Our target is SsrA-binding protein from an Elusimicrobiota bacterium, which partners with tmRNA to rescue stalled ribosomes. The site spans strands, loops and parts of helices, mixing hydrophobic side chains, exposed backbone and many lysines.

Here is the target: MSKAQSKNILNTNRKAHHRYHILETVEAGIVLTGSEVKSAKTGGLNLSDSYAVLKNGEAWLLNCHIAPYAYDALGMRQAEPTRSRKLLLKKQEIAKMMSKAQAKGWTVIPVEVYVNEKGLVKVLLGLAQGKSGPDRRDDIKRKDLERELGRKYKLH

And here is our starting minibinder, 94 residues long: GLSPIEQRVIESGDKYPEEDEDELEALANEAYDDFQDYLKDKGLPEENLFLGFLYDEKEKRVLAVFRAKNKDGEDVYYAIKKDEDGKPIIEELD

Here is the predicted structure of the unmutated complex.
């Protein structure tokens, strides 16, 4: 509270806080179209069913819903609201997160999305320990989304 | 299996200058909008994927790299950069 309130929170993943102890956090950038930025800044972004995937030295945000900003006239060219989105992190940070998660049995989850003082949309990733045993349905959903990412990213 | 371009993008992640991540994000967001306009203007399929960055050693600048489809539905890779006047240049990668 002693620092200026320069952070504008766009969405918080309440499921993450309910199901996990968030032990460490890392800020990531996210690559968005201008339309997606406008939608996110006006309440159109929802993290509740999203997952973070760290693989091959890269980080992705999967199944994060960003509502279309345009209405009916633009619907014929509308981007997929839950498309996979590249997260921007240094490779060293990705490697550190993966190493800690594997060594300690932790999971990487999206915690919140906010706008920084430069007007850029940021995703806070958390290294998290489940408060109870593994959730099999959540694991299946995550693996399905990872498989879909693999198809779109590795086209022959 | 990753394409040669996709592999180059993954391998280049640590090899460009110590750019501020905010600057890279802003660059990529602007390039994304420019690339969407390019696809629309060319009448090409608008489905695309931002892959990351490559560093152009000759011009000493970062390129935003995308994958999209040609009219036959085949993957084509593009680099987005700016000319001296700040206008976008979109070039197909080989």
């Amino acid at each position: 509270m002693s620092k200026a309130q320069s952070k504008n929170i766009l969405n918080t993943n309440r499921k993450a806080h309910h199901r996990y102890h968030i032990l460490e956090t890392v800020e990531a950038g996210i690559v968005l179209t201008g339309s997606e930025v406008k939608s996110a800044k006006t309440g159109g972004l929802n993290l509740s069913d999203s997952y973070a995937v760290l693989k091959n030295g890269e980080a992705w945000l999967l199944n994060c819903h960003i509502a279309p900003y345009a209405y009916d006239a633009l619907g014929m060219r509308q981007a997929e609201p839950t498309r996979s989105r590249k997260l921007l992190l240094k490779k060293q940070e990705i490697a550190k997160m993966m190493s800690k998660a594997q060594a300690k049995g932790w999971t990487v989850i999206p915690v919140e999305v906010y706008v920084n003082e430069k007007g850029l949309v940021k995703v806070l990733l958390g290294l998290a320990q489940g408060k109870s045993g593994p959730d099999r349905r959540d694991d299946i959903k995550r693996k399905d989304l990872e498989r879909e990412l693999g198809r779109k990213y590795k086209l022959h | 299996g990753l394409s040669p371009i996709e592999q180059r993008v993954i391998e280049s992640g640590d090899k460009y200058p110590e750019e501020d991540e905010d600057e890279l994000e802003a660059l990529a967001n602007e390039a994304y909008d420019d690339f969407q306009d390019y696809l629309k203007d060319k009448g090409l399929p608008e489905e695309n994927l931002f892959l990351g960055f490559l560093y152009d050693e000759k011009e000493k600048r970062v390129l935003a790299v995308f994958r999209a489809k040609n009219k036959d539905g085949e993957d084509v890779y593009y680099a987005i950069k700016k000319d001296e006047d700040g206008k976008p240049i979109i070039e197909e990668l080989d």

Every structure and binding outcome here is computed rather than measured. Each design makes one or two swaps in the best binder so far, which we call the template, and is compared with it.

## Design 1: Arg67Phe

We begin on the binder's second strand, where Arg67 hydrogen-bonds to the backbone of target Lys152. With Arg67Phe, the binder is predicted to bind far less tightly. The ring rests against target Tyr153, the pose shifts, and links to target Lys118 and Lys90 disappear. Perhaps a rigid ring is hard to accommodate here.

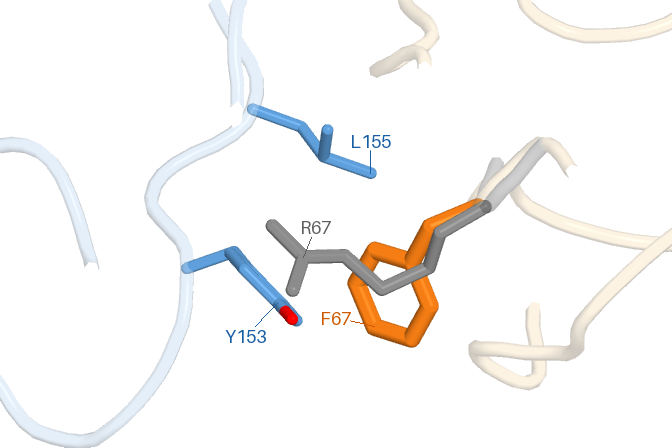
Arg67Phe, with the old binder overlaid on the new pose, shows the old side chain in gray, the new in orange, and target Tyr153 and Leu155 in blue. In every panel, a dashed line is a polar contact in that particular model; a bond that most other predictions lack is treated as absent in the text.

## Design 2: Glu6Val

Glu6, in the binder's first helix, only grazes target Tyr153. For Glu6Val, predicted binding deteriorates sharply. Valine grazes the same residue, and binder Tyr77 gains contact with target Leu155. The contacts don't explain this loss.

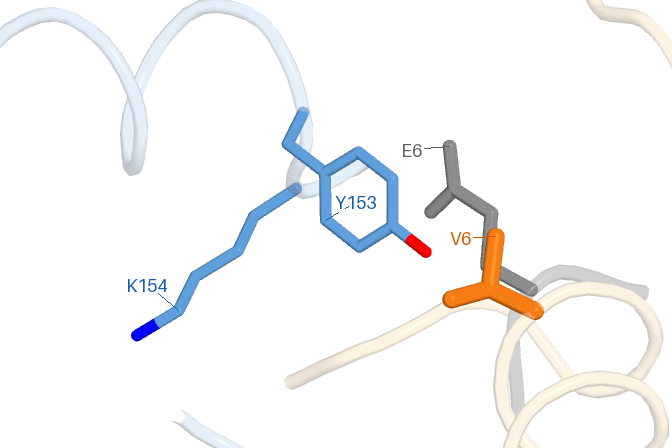
Glu6Val is shown with target Tyr153 and Lys154.

## Design 3: Gly52Ala/Arg67Ala

Binder Gly52 just brushes target Lys86, while binder Arg67 bonds to the backbone of target Lys152. Following Gly52Ala/Arg67Ala, the modelled complex is far less stable. No reliable pose emerges, and we cannot blame either swap alone.

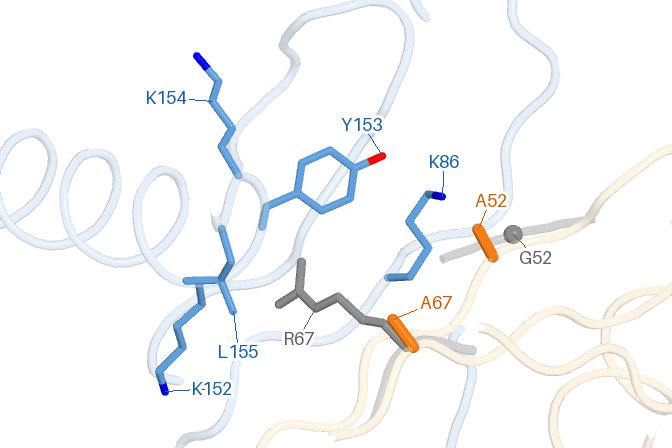
Gly52Ala/Arg67Ala is overlaid on the template's pose, near target Lys86, Lys152 and Tyr153.

## Design 4: Glu25Tyr

Now we examine Glu25Tyr, in the binder's second helix. The glutamate lies against target Gly29, Leu88 and Leu120 and forms a salt bridge with Lys122. Predicted binding is greatly diminished. Tyrosine keeps the packing but loses the bridge, and binder Glu21 lets go of target Lys90. The negative charge probably matters here.

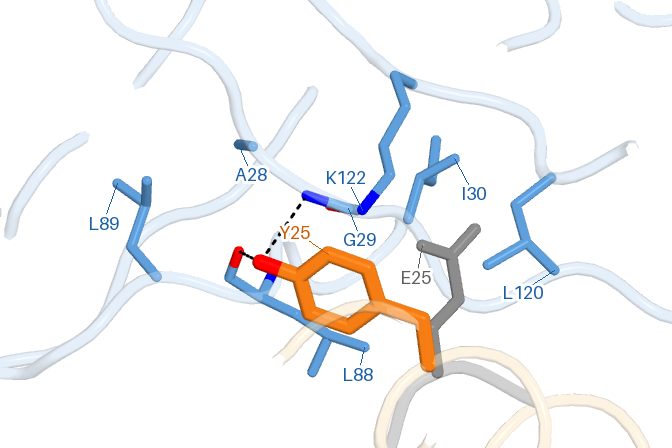
Glu25Tyr appears among target Gly29, Leu88, Leu120 and Lys122.

## Design 5: Leu51Asn

Leu51, on the binder's first strand, makes a backbone hydrogen bond to target Lys86 and leans on Tyr153. Our model estimates that Leu51Asn weakens binding. Asparagine hardly reaches Lys86, and binder Ile10 leaves target Glu58, although binder Phe50 gains target Leu88. Leucine's hydrophobic bulk may help seat this strand.

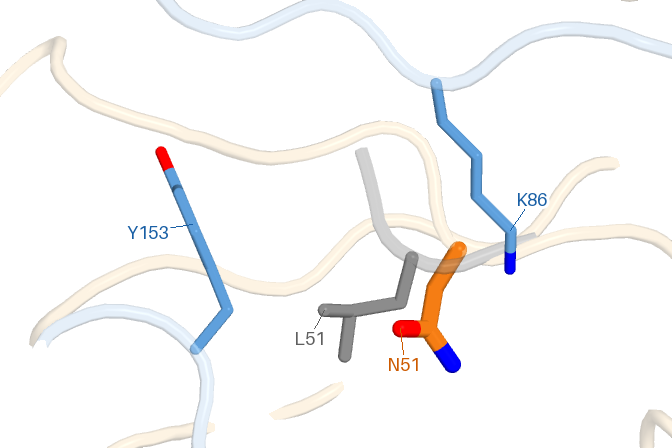
Leu51Asn is shown with target Lys86 and Tyr153.

## Design 6: Asp14Arg

Asp14, in the binder's first helix, sits against target Lys91. So here's the deal with Asp14Arg: it is predicted to bind worse. Arginine still touches Lys91, while binder Leu51 loses target Tyr153. Repulsion between neighboring positive charges is a likely cause.

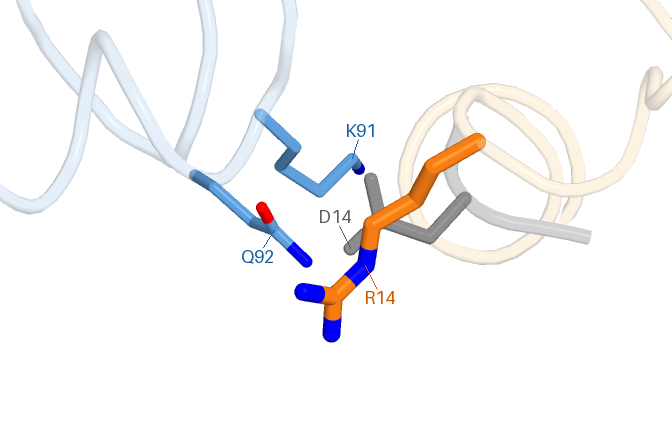
Asp14Arg appears beside target Lys91 and Gln92.

## Design 7: Ile10Val

In the same helix, Ile10 contacts target Glu58 and hydrogen-bonds through its backbone to Lys91. With Ile10Val, the binder is expected to bind about as tightly. Both contacts survive, so the extra methyl group seems dispensable. The starting binder remains our template.

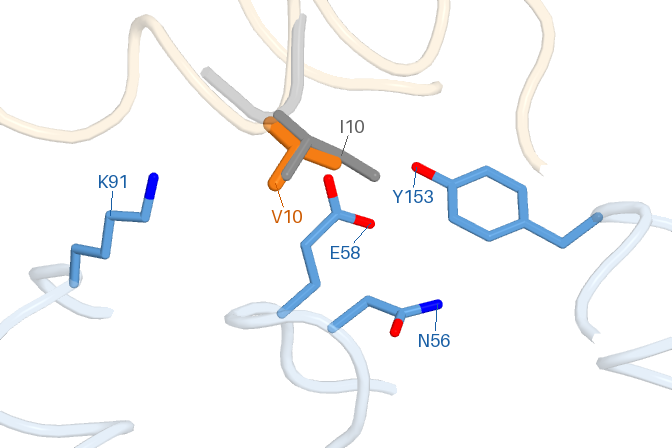
Ile10Val is shown with target Asn56, Glu58, Lys91 and Tyr153.

## Design 8: Glu21Thr

Glu21, in the binder's second helix, hydrogen-bonds to the backbone of target Lys90. For Glu21Thr, computed binding improves over the template. Threonine instead nestles against target Leu88, which binder Glu25 releases. Binder Asp14 gains a salt bridge with target Lys91, and binder Glu6 meets target Tyr153. A short, partly hydrophobic side chain may suit the leucine better. We carry this swap forward.

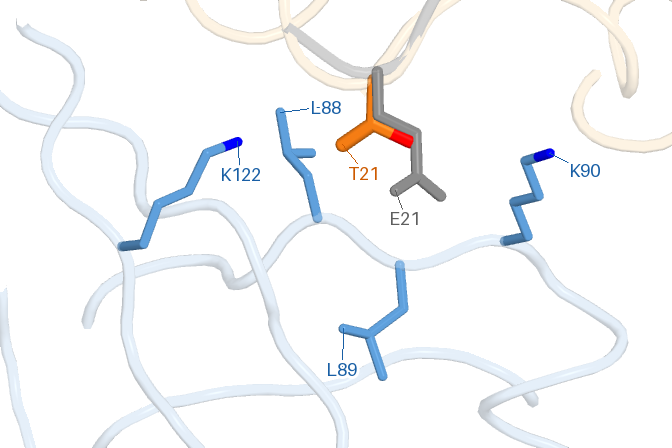
Glu21Thr appears near target Leu88, Leu89 and Lys90.

## Design 9: Gly13Arg

Gly13, in the binder's first helix, scarcely touches target Lys91. Following Gly13Arg, the complex is predicted to be more stable. Arginine forms a salt bridge with target Glu58, hydrogen-bonds to the backbones of Gly57 and Leu89, and lies along Lys91. Binder Glu18 also engages target Lys90 and Lys91. These gains apparently outweigh losses elsewhere, including binder Asp20's bridge to target Lys118. This becomes the template.

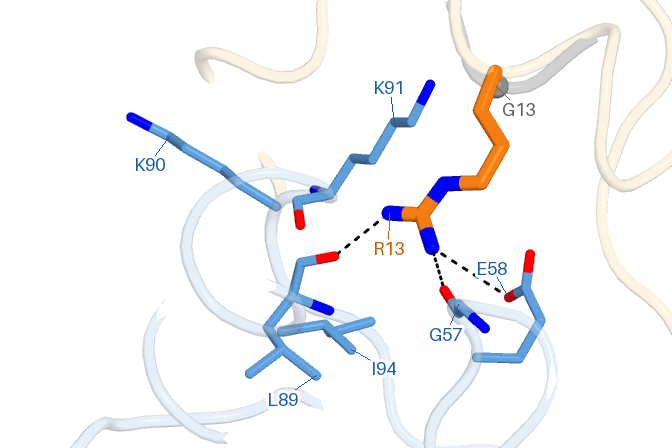
Gly13Arg is shown among target Gly57, Glu58, Leu89 and Lys91.

## Design 10: Arg13Ala/Glu25Ala

Next consider Arg13Ala/Glu25Ala, at the binder residues paired with target Glu58 and Lys122, respectively. Modelled binding is severely diminished. The alanines merely skim target Lys91 and Leu88, and binder Glu18 loses its contacts too. The missing salt bridges and hydrogen bonds probably contribute, though we cannot divide the loss between the swaps.

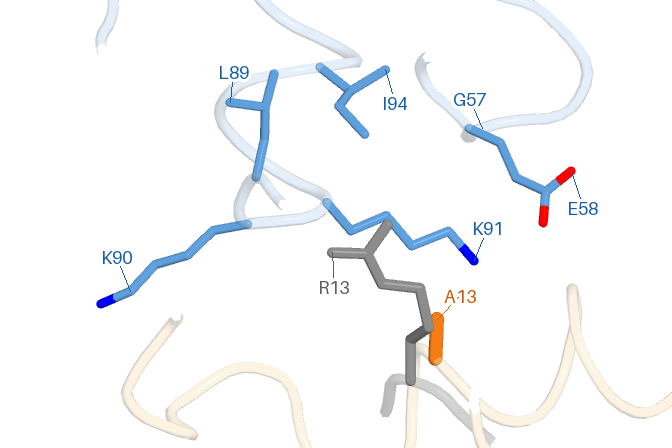
Arg13Ala appears with target Gly57, Glu58, Leu89 and Lys91.

## Design 11: Glu18Asp

Glu18, in a binder loop, touches target Lys90 and hydrogen-bonds to the backbone of Lys91. Our model estimates that Glu18Asp leaves binding essentially unchanged. Aspartate keeps both interactions, suggesting either acid can reach, though binder Arg13 loses its bond to target Gly57. The template keeps glutamate.

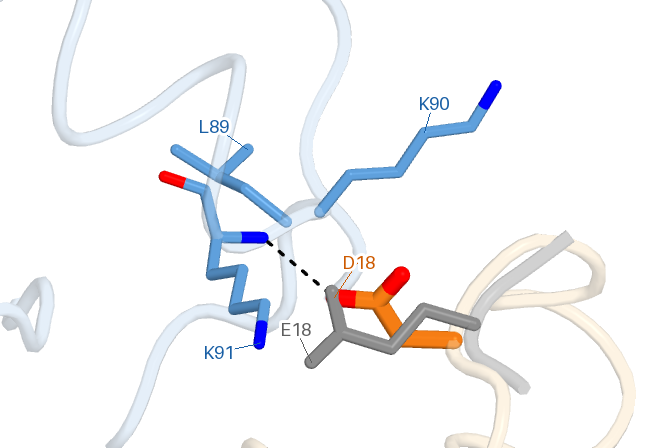
Glu18Asp is shown beside target Leu89, Lys90 and Lys91.

## Design 12: Arg61Gln

Arg61, on the binder's second strand, has no lasting contact with the target. So what about Arg61Gln? It is predicted to bind about the same. Glutamine makes no steady contact either, which presumably explains the result. The template stands.

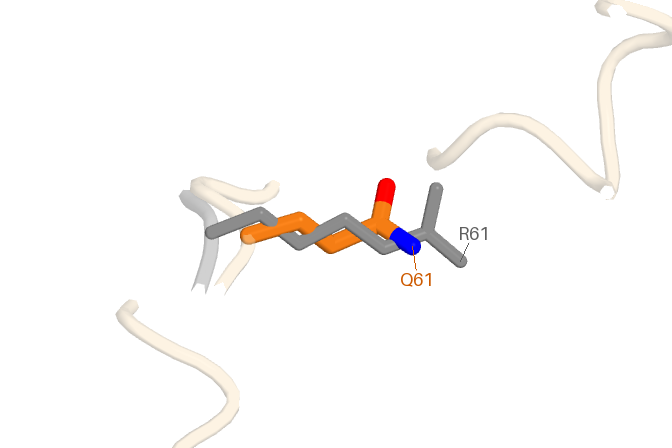
Arg61Gln is shown with no target residue close enough to draw.

## Design 13: Asp14Gln/Leu24Met

Binder Asp14 forms its salt bridge with target Lys91, while binder Leu24 only brushes target Leu88. With Asp14Gln/Leu24Met, the binder is predicted to bind much less tightly. There is no dependable pose to inspect. Losing the charge could matter, but so could introducing methionine.

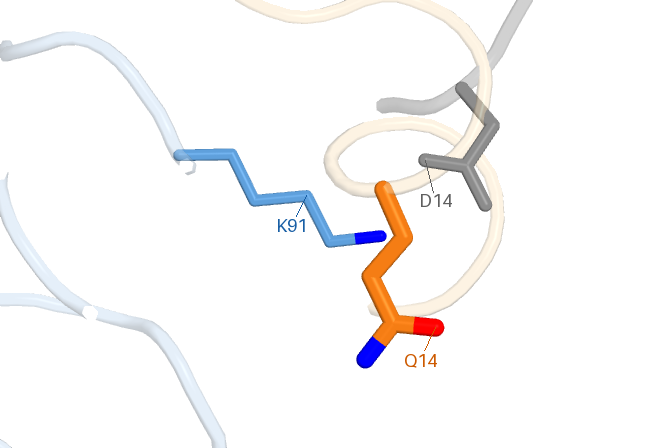
Asp14Gln is overlaid on the template's pose beside target Lys91.

## Design 14: Arg67Asn

Binder Arg67 now hydrogen-bonds to the backbones of target Lys152 and Tyr153. For Arg67Asn, predicted binding holds roughly steady. Asparagine only grazes Tyr153, so those bonds seem optional in this template. Phenylalanine's earlier penalty may therefore reflect its ring more than a missing bond. We keep arginine.

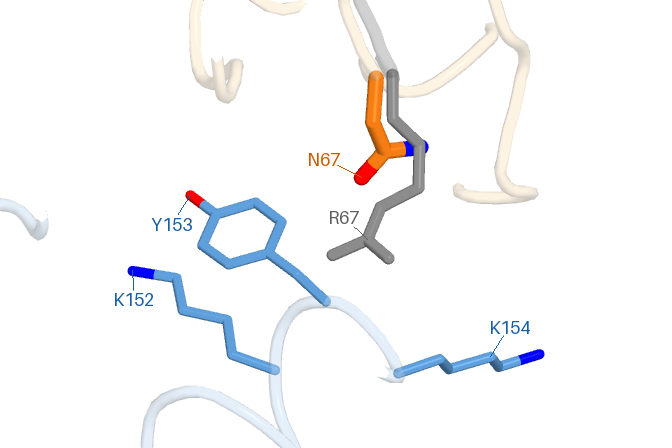
Arg67Asn appears with target Lys152, Tyr153 and Lys154.

## Design 15: Tyr32Ser/Glu46Gln

Tyr32, in the binder's second helix, lies against target Val31, Thr33 and Arg83, hydrogen-bonding to the last. Glu46, in a binder loop, forms a salt bridge with target Arg77. Following Tyr32Ser/Glu46Gln, the modelled complex is more stable. Yet serine only skims target Val31, Leu32 and Thr33, glutamine hardly reaches Arg77, and binder Gln36 loses target Thr33. The contacts don't explain the gain, and neither swap can claim it alone. We carry both forward.

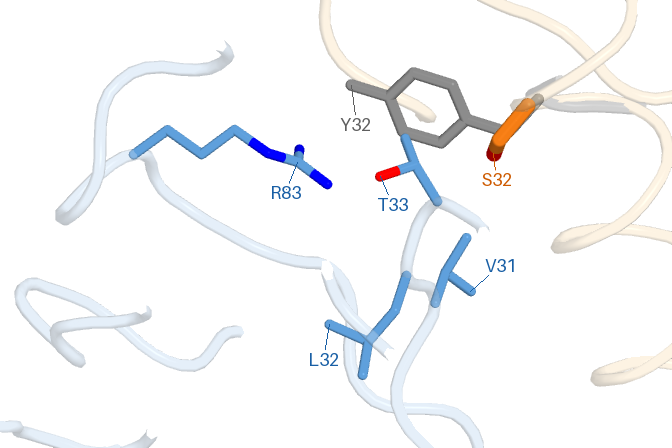
Tyr32Ser is shown with target Val31, Leu32, Thr33 and Arg83.

## What this target wants

Our best design carries Gly13Arg/Glu21Thr/Tyr32Ser/Glu46Gln. It is predicted to bind far better than the start, with a confidently modelled interface.

Here is its sequence: GLSPIEQRVIESRDKYPEEDTDELEALANEASDDFQDYLKDKGLPQENLFLGFLYDEKEKRVLAVFRAKNKDGEDVYYAIKKDEDGKPIIEELD

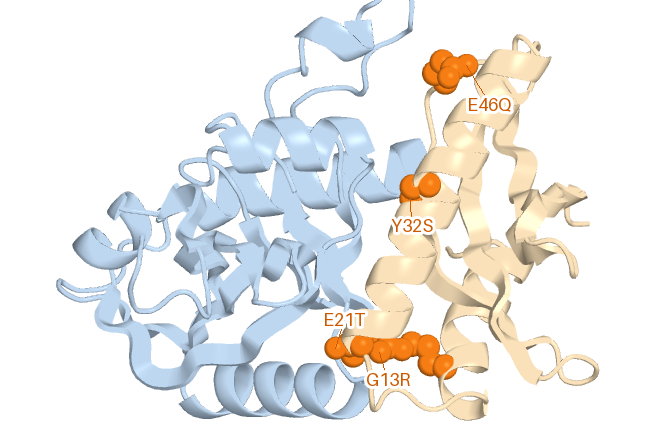
The whole final complex shows the target in pale blue, the binder in pale orange, and side chains changed from the start as orange spheres.

The predictions favor matched charges on the binder's helices: arginine at 13 for target Glu58 and nearby backbone, and acids at 14 and 25 for target Lys91 and Lys122. They also favor compact threonine at 21, hydrophobic leucine at 51, and serine at 32 together with glutamine at 46. Either acid serves at 18, and valine at 10, glutamine at 61 and asparagine at 67 are tolerated.

Untested binder positions carry the modelled interface too. Asp22 pairs with target lysines, Asn29 and Asp33 bond to target backbone, and Leu49 and Phe50 provide hydrophobic packing against target Trp60 and Val31, respectively.

Finally, the predictions disfavor a positive charge at binder position 14, aromatic rings at 25 or 67, asparagine at 51, trimming 13 and 25 together, and, for reasons we cannot see, valine at 6.